# Editing a nanobody against a sorbose transporter subunit

The surface this nanobody covers has two parts: a greasy helical patch and, beside it, the exposed edge of a strand. Both belong to the target, PTS sorbose transporter subunit IIC from Bacillaceae, and the sequence here may be a single domain of that protein.

Target: MKVQVLKPVFAETASQLVNTASRFPETILLRKEHWVVDAKSLLGVLALSLQPGQTLEITVENGELEGIKEAFLSLDLFKKA

Starting nanobody: QVQLVESGGGLVQAGGSLRLSCAASGSIGSINAMGWYRQAPGKERELVAAILNGGRTLYADSVKGRFTISRDNAKNTVYLQMNSLKPEDTAVYYCNFLIRIPVGGGKYLIDYWGKGTPVTVSS

Structure prediction before any mutation:
Amino acid sequence: MKVQVLKPVFAETASQLVNTASRFPETILLRKEHWVVDAKSLLGVLALSLQPGQTLEITVENGELEGIKEAFLSLDLFKKA
Amino acid sequence: QVQLVESGGGLVQAGGSLRLSCAASGSIGSINAMGWYRQAPGKERELVAAILNGGRTLYADSVKGRFTISRDNAKNTVYLQMNSLKPEDTAVYYCNFLIRIPVGGGKYLIDYWGKGTPVTVSS
């Protein structure tokens, strides 16, 4: 799933993202350009330095994206691109 | 294989100071970020401080103004200076390095963790 970032993802918003990802047993990857981080890694999410207007791809390894997509979009940090 | 070796923990009285160190050894790639987490008994592990590529830092609200994260890139080492310690700071402290690893067709940033160093702050 490709999304556009709406708000800076840092500090508290990064924690919200990580907590949401951690609700799911699947491996969830955040892909920005050539960088790949685990969505459950707070240090990894911080390191991506997500800023408004940037494009991010969210992928799920060995599982279904549908429930995860809804949870991530409900954070009001992303819109579908 | 990367190994993270922590030092500097121990017992200290309230109001005291400690400096934690964590060094990466072994054959390592490019380090993208470093951080300190802590876990108190019966609580979940929480981020204490992070230092990102370019030097940007982040602190938990509970430690702001008291703790300082720093690094020595030549030694692949991260530090946590802990001042004005409180009994609430009692926890096992873990260092965390985010290291770039080429995996498949991407450049993955992978977490590596130290074994933890206990810090006890007595009243």
């Amino acid at each position: 799933m490709k999304v556009q970032v709406l708000k800076p993802v840092f500090a508290e918003t990064a924690s919200q993202l990580v907590n949401t990802a951690s609700r799911f047993p699947e491996t969830i990857l955040l892909r920005k350009e050539h960088w790949v981080v685990d969505a459950k890694s707070l240090l990894g999410v911080l390191a991506l330095s997500l800023q408004p207007g940037q494009t991010l791809e969210i992928t799920v390894e060995n599982g279904e994206l549908e429930g995860i997509k809804e949870a991530f979009l409900s954070l009001d940090l992303f819109k579908k691109a | 294989q990367v190994q993270l070796v922590e030092s500097g923990g121990g017992l200290v009285q309230a109001g005291g100071s400690l400096r934690l160190s964590c060094a990466a050894s072994g054959s390592i790639g490019s380090i993208n970020a470093m951080g300190w987490y802590r876990q108190a008994p019966g609580k979940e592990r929480e981020l204490v401080a992070a230092i990102l590529n370019g030097g940007r830092t982040l602190y938990a609200d509970s430690v702001k103004g008291r703790f300082t994260i720093s690094r020595d890139n030549a030694k692949n080492t991260v530090y946590l200076q802990m001042n004005s310690l409180k009994p609430e700071d009692t926890a096992v402290y873990y260092c965390n390095f985010l290291i770039r690893i080429p995996v498949g067709g991407g450049k993955y940033l992978i977490d590596y963790w130290g074994k933890g160093t206990p810090v006890t702050v007595s009243s």

Numbering runs sequentially along each chain and follows no antibody scheme. At the start, the nanobody's framework and all three binding loops (CDR1, CDR2 and CDR3) help cover the target's helical residues L42, L43, G44 and L46. CDR3 also lies along the target's H34 to V37.

Every structure and outcome here is computed, and none has been confirmed by experiment. Each candidate carries one edit to the incumbent, the best design so far, and is compared with it.

## Candidate 1: position 109

A first look at L to F at position 109 predicts weaker binding. This CDR3 leucine rests against the target's W35 and V37 and forms a backbone hydrogen bond with its V36. Phenylalanine keeps all of that, but the binder's R100 loses contact with W35, perhaps because the ring crowds the area. Leucine stays.

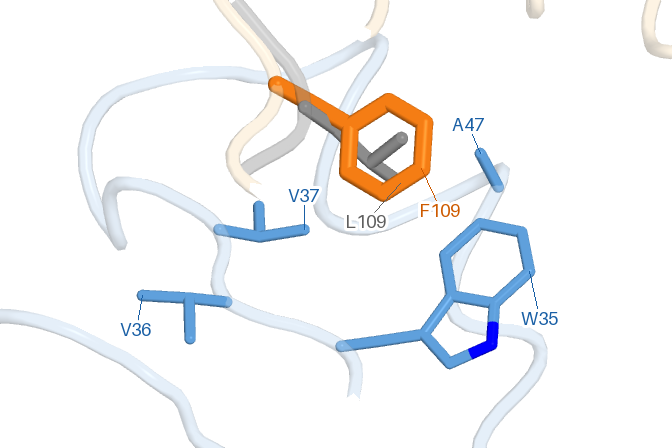
L to F at position 109 beside the target's W35, V36, V37 and A47, with the old side chain in gray, the new one in orange and target residues in blue. Throughout, dashed lines are the polar contacts of just the one model drawn; the text counts only contacts that most of the models share.

## Candidate 2: position 96

For N to D at position 96, the computed verdict is a gain. Both residues sit against the target's L43 from the base of CDR3. The edit adds a negative charge with almost no change in shape, and the contacts do not explain the benefit. D96 joins the incumbent.

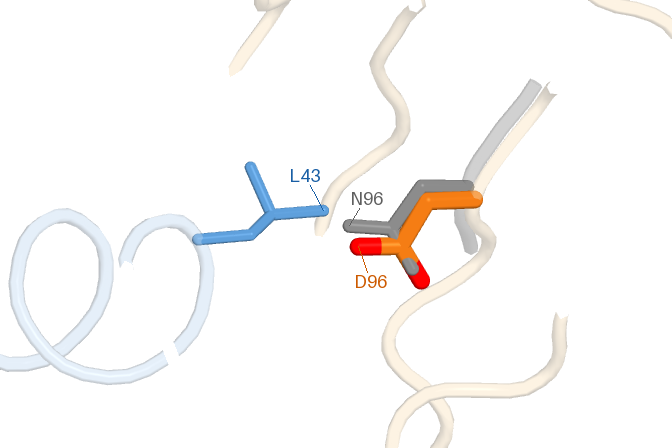
N to D at position 96, next to the target's L43.

## Candidate 3: position 107

Applied to the incumbent, K to P at position 107 is predicted to disfavor binding. The CDR3 lysine leans on the target's W35 and makes backbone hydrogen bonds with its H34 and V36. Proline touches H34 and W35 and keeps the V36 bond, but the H34 bond disappears. Proline has no backbone NH to donate, which likely explains the loss. The edit is dropped.

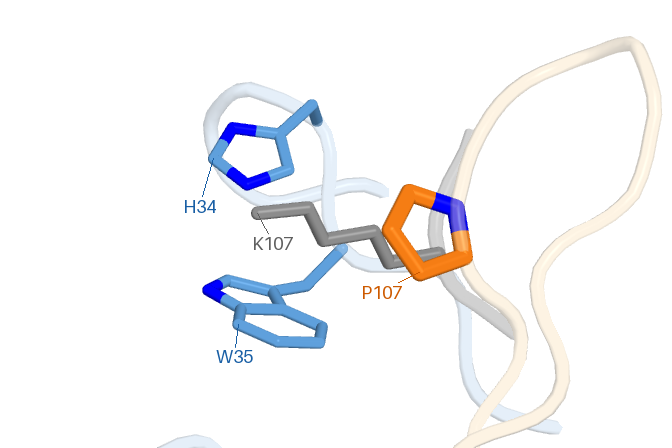
K to P at position 107, with the target's H34 and W35.

## Candidate 4: position 52

Changing L to Y at position 52 is a predicted loss for binding. In CDR2, leucine covers the target's F10 and L46. Tyrosine leaves both, touching the target's A47 and hydrogen bonding to its L43 backbone.

The neighbors shift too: the binder's Y37 and L47 gain packing against L43, while its A33 loses L43 and its L58 loses the target's A11. The new contacts apparently cannot make up for the original hydrophobic fit, and L52 remains.

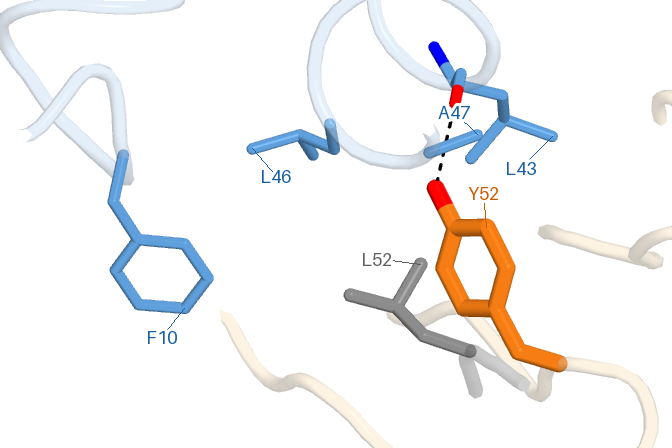
L to Y at position 52 among the target's F10, L43, L46 and A47.

## Candidate 5: position 111

On a quick pass, D to S at position 111 seems to hurt predicted binding badly. Serine preserves this CDR3 position's hydrogen bond to the target's S41. Elsewhere, though, the binder's Y37 loses its bond to the target's L43 backbone, and the binder's L52 and L58 part from the target's L46 and F10, respectively. Aspartate's reach or charge may help seat the whole nanobody. D111 is kept.

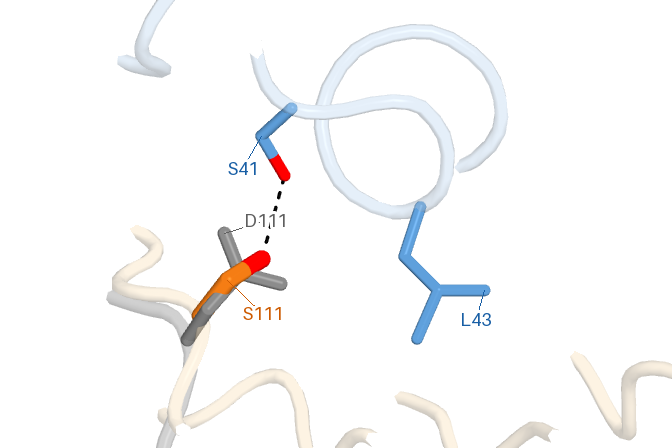
D to S at position 111, near the target's S41 and L43.

## Candidate 6: position 107

The computed verdict on K to R at position 107 is neutral. Arginine reproduces lysine's contact with the target's W35 and both backbone bonds, to H34 and V36. Read alongside the proline result, this suggests that an intact backbone matters more than which long, basic side chain it carries. The incumbent keeps lysine.

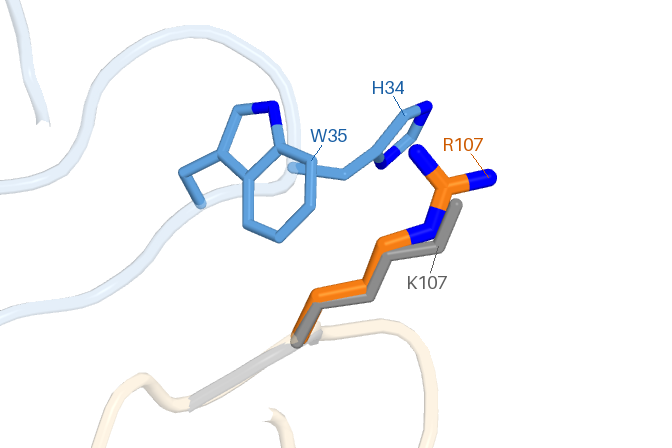
K to R at position 107, alongside the target's H34 and W35.

## Candidate 7: position 33

In the incumbent, A to N at position 33 favors binding in the prediction. The CDR1 alanine only touches the target's L43. Asparagine keeps that contact and adds a hydrogen bond to the L43 backbone.

Meanwhile, the binder's Y37 gives up its own bond to that backbone, and its L58 loses the target's A11. Asparagine may be the better placed partner for this polar spot in a greasy patch. N33 carries forward with D96.

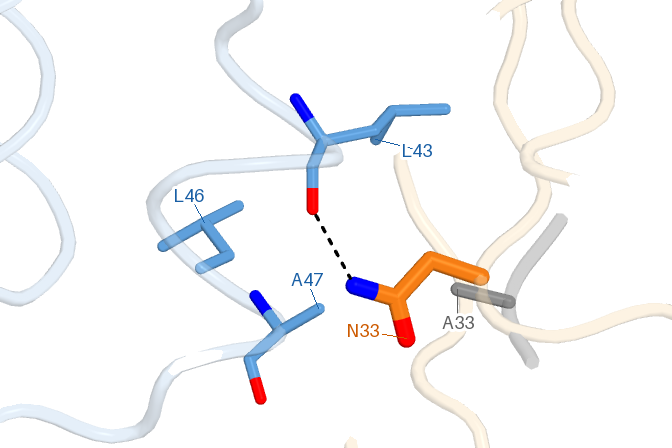
A to N at position 33, with the target's L43, L46 and A47.

## Candidate 8: position 98

Replacing L with V at position 98 is a loss for modelled binding. The CDR3 leucine spans the target's L43 and G44, whereas the shorter valine reaches only L43. The binder's N33 also stops packing against L43. Glycine has no side chain, so covering G44 probably takes leucine's extra length. Valine is set aside.

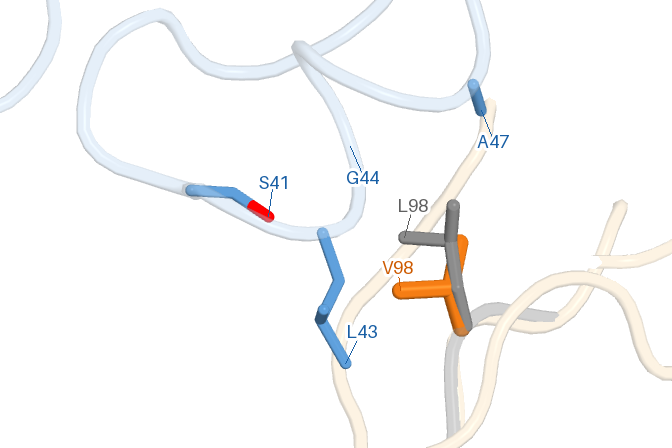
L to V at position 98, near the target's S41, L43, G44 and A47.

## Candidate 9: position 33

A quick check of N to P at position 33 predicts much weaker binding. Proline nestles against the target's L43 and A47 but cannot donate asparagine's hydrogen bond. The binder's Y37 regains its bond to the L43 backbone and its L58 returns to the target's A11, yet these do not compensate. The missing bond and a constrained CDR1 backbone could both contribute. N33 holds its place.

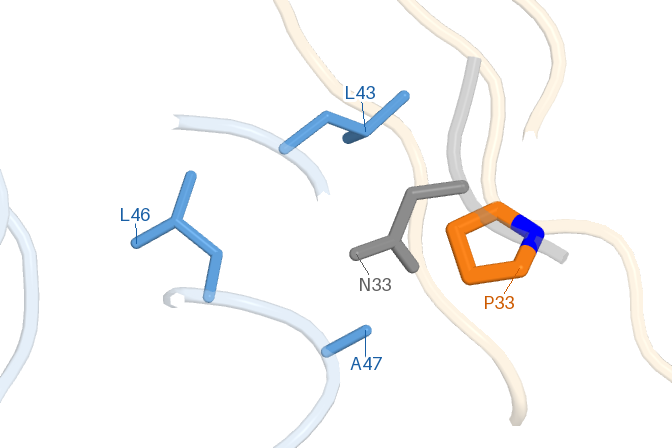
N to P at position 33, beside the target's L43, L46 and A47.

## Candidate 10: position 109

For L to Y at position 109, the modelled verdict is a loss. Tyrosine retains leucine's contact with the target's W35 and the backbone bond to V36, but it no longer touches V37. As with phenylalanine, the binder's R100 comes off W35. Both rings appear to fit this space less well than leucine, which stays.

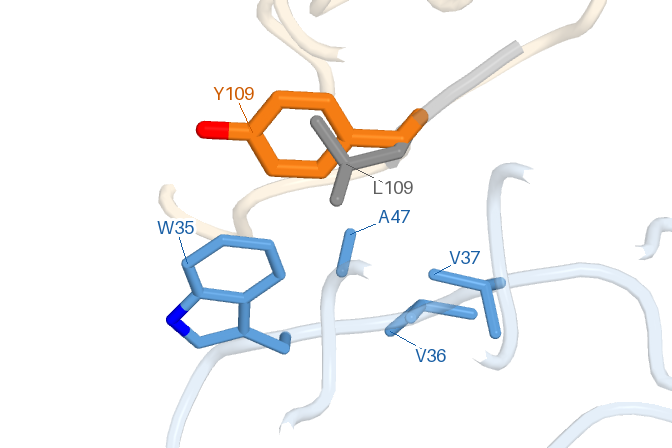
L to Y at position 109, with the target's W35, V36, V37 and A47.

## Candidate 11: position 101

Made in the incumbent, I to R at position 101 is predicted to be binding-neutral. Neither residue at this CDR3 position has a lasting contact with the target, which is probably why trading a hydrophobic side chain for a charged one matters so little. Isoleucine remains.

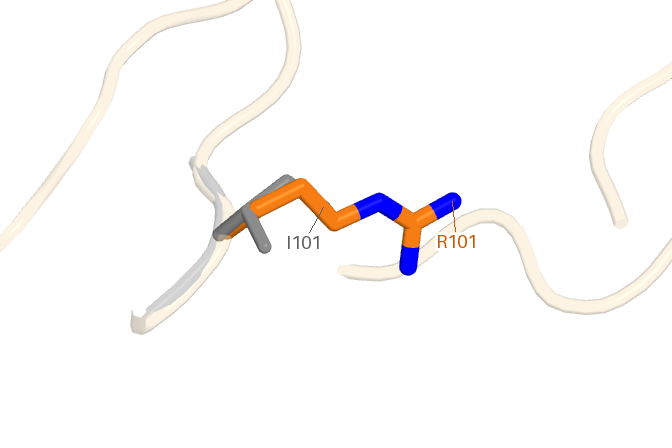
I to R at position 101, with no target residue close enough to draw.

## Candidate 12: position 58

Swapping L for I at position 58 is neutral for computed binding. The CDR2 leucine touches the target's F10 and L46, while isoleucine, which branches closer to the backbone, touches only L46. This position's contact with F10 therefore looks dispensable. The incumbent is unchanged.

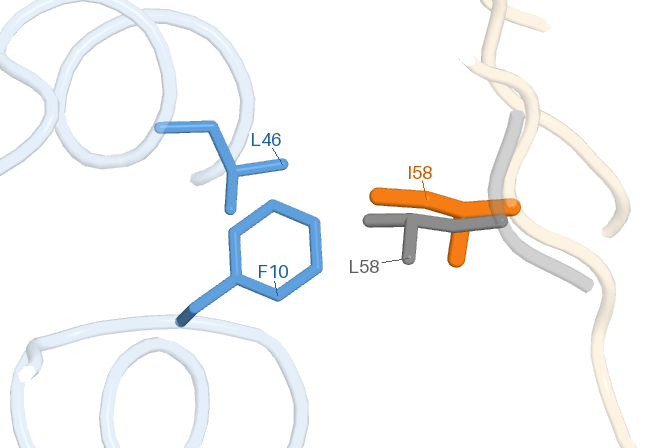
L to I at position 58, next to the target's F10 and L46.

## Candidate 13: position 106

At first pass, G to L at position 106 seems to help predicted binding. The CDR3 glycine only grazes the target's H34. Leucine settles against both H34 and V36, and no other contact is lost. The gain plausibly comes from covering more of the strand edge, right beside the existing backbone bonds. L106 joins N33 and D96.

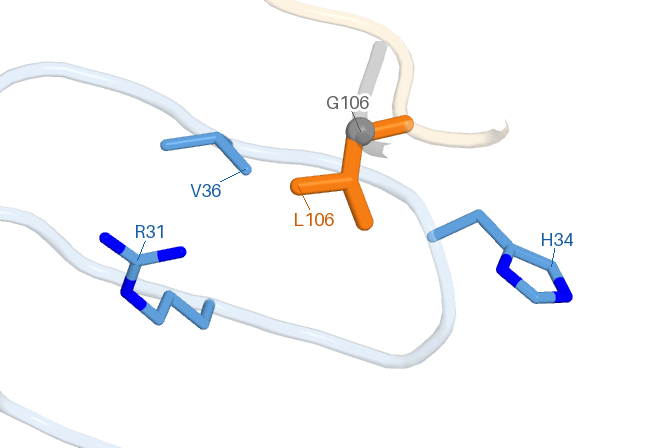
G to L at position 106, near the target's R31, H34 and V36.

## Candidate 14: position 34

The prediction for M to F at position 34 comes back as a loss. Both versions of this CDR1 residue make only glancing contact with the target's L43, but with phenylalanine the binder's L58 loses the target's L46. This position usually faces a nanobody's core, so the ring may act indirectly by shifting the loops. Methionine stays.

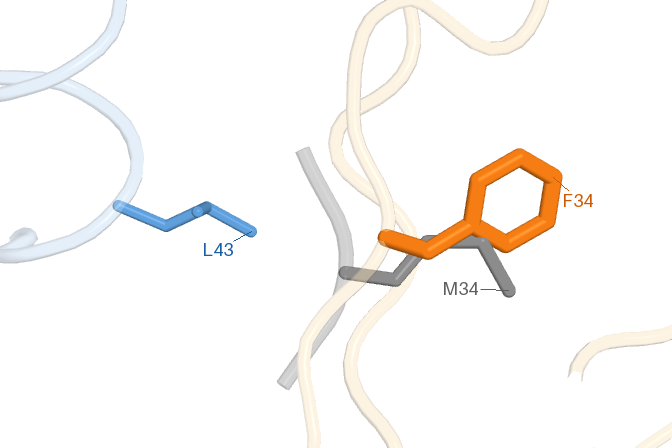
M to F at position 34, with the target's L43.

## Candidate 15: position 50

Applied to the incumbent, A to D at position 50 strongly disfavors predicted binding. The CDR2 alanine hardly reaches the target's L43. Aspartate presses against it, and the binder's Y37 now does too. However, the binder's N33 loses its bond to the L43 backbone, and its L52 loses the target's L46. Burying a larger, charged group here is probably costly, and A50 is retained.

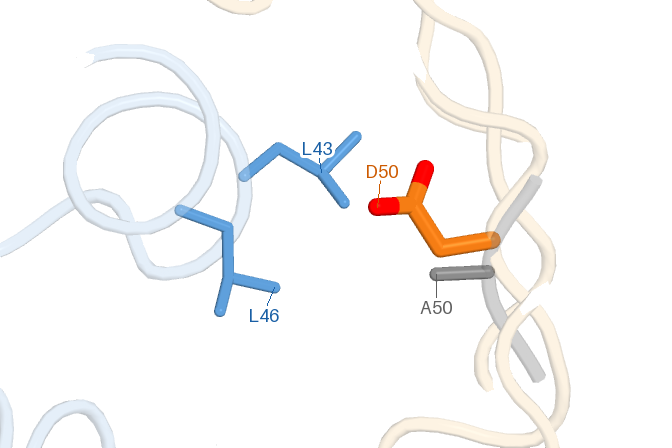
A to D at position 50, beside the target's L43 and L46.

## Candidate 16: position 109

Changing L to P at position 109 is a large predicted loss. Proline still touches the target's W35 and V37, but without an NH it forfeits the backbone bond to V36. The binder's R100 again loses W35, while its L58 picks up the target's A11. The broken strand pairing likely explains why proline costs more than either aromatic residue. The edit is discarded.

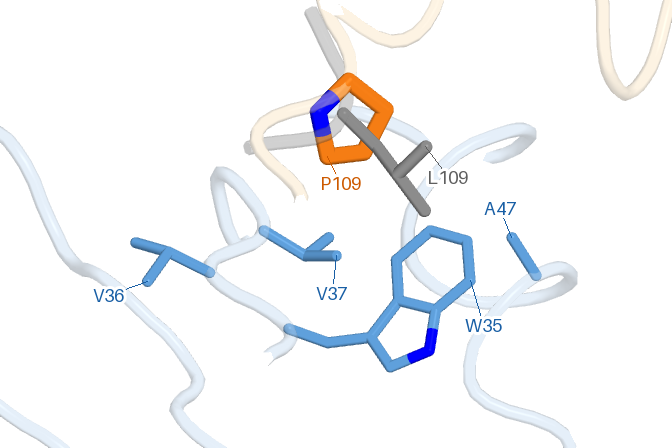
L to P at position 109, among the target's W35, V36, V37 and A47.

## The final design

The best design is candidate 13, which combines N to D at position 96, A to N at position 33 and G to L at position 106. Its predicted binding is far better than that of the starting nanobody, and its interface is modelled with confidence.

Final nanobody: QVQLVESGGGLVQAGGSLRLSCAASGSIGSINNMGWYRQAPGKERELVAAILNGGRTLYADSVKGRFTISRDNAKNTVYLQMNSLKPEDTAVYYCDFLIRIPVGGLKYLIDYWGKGTPVTVSS

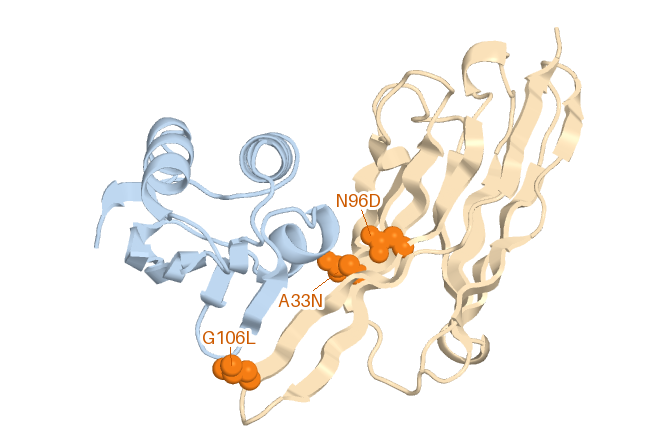
The whole final complex, with the target in pale blue, the binder in pale orange and the side chains that differ from the start as orange spheres.

## What this target wants

On the target's helical patch, the predictions favor aliphatic cover with well-placed polar groups. The binder's L98 spans the target's L43 and G44, its L47 meets L42, and its L52 and L58 cover L46, with isoleucine tolerated at 58. Asparagine is preferred at binder position 33, where it bonds to the L43 backbone. Aspartate is preferred at 96, against L43, and at 111, facing the target's S41.

Along the target's strand edge, they favor intact backbone bonds from binder positions 107 and 109. Lysine or arginine suits 107, and leucine suits both 106 and 109, covering the target's H34 to V37. The binder's R100 and Y108 add contacts with W35 and V36, respectively.

The predictions argue against proline at binder positions 33, 107 and 109, the aromatic rings tried at 34, 52 and 109, aspartate at 50, and shorter side chains at 98 and 111.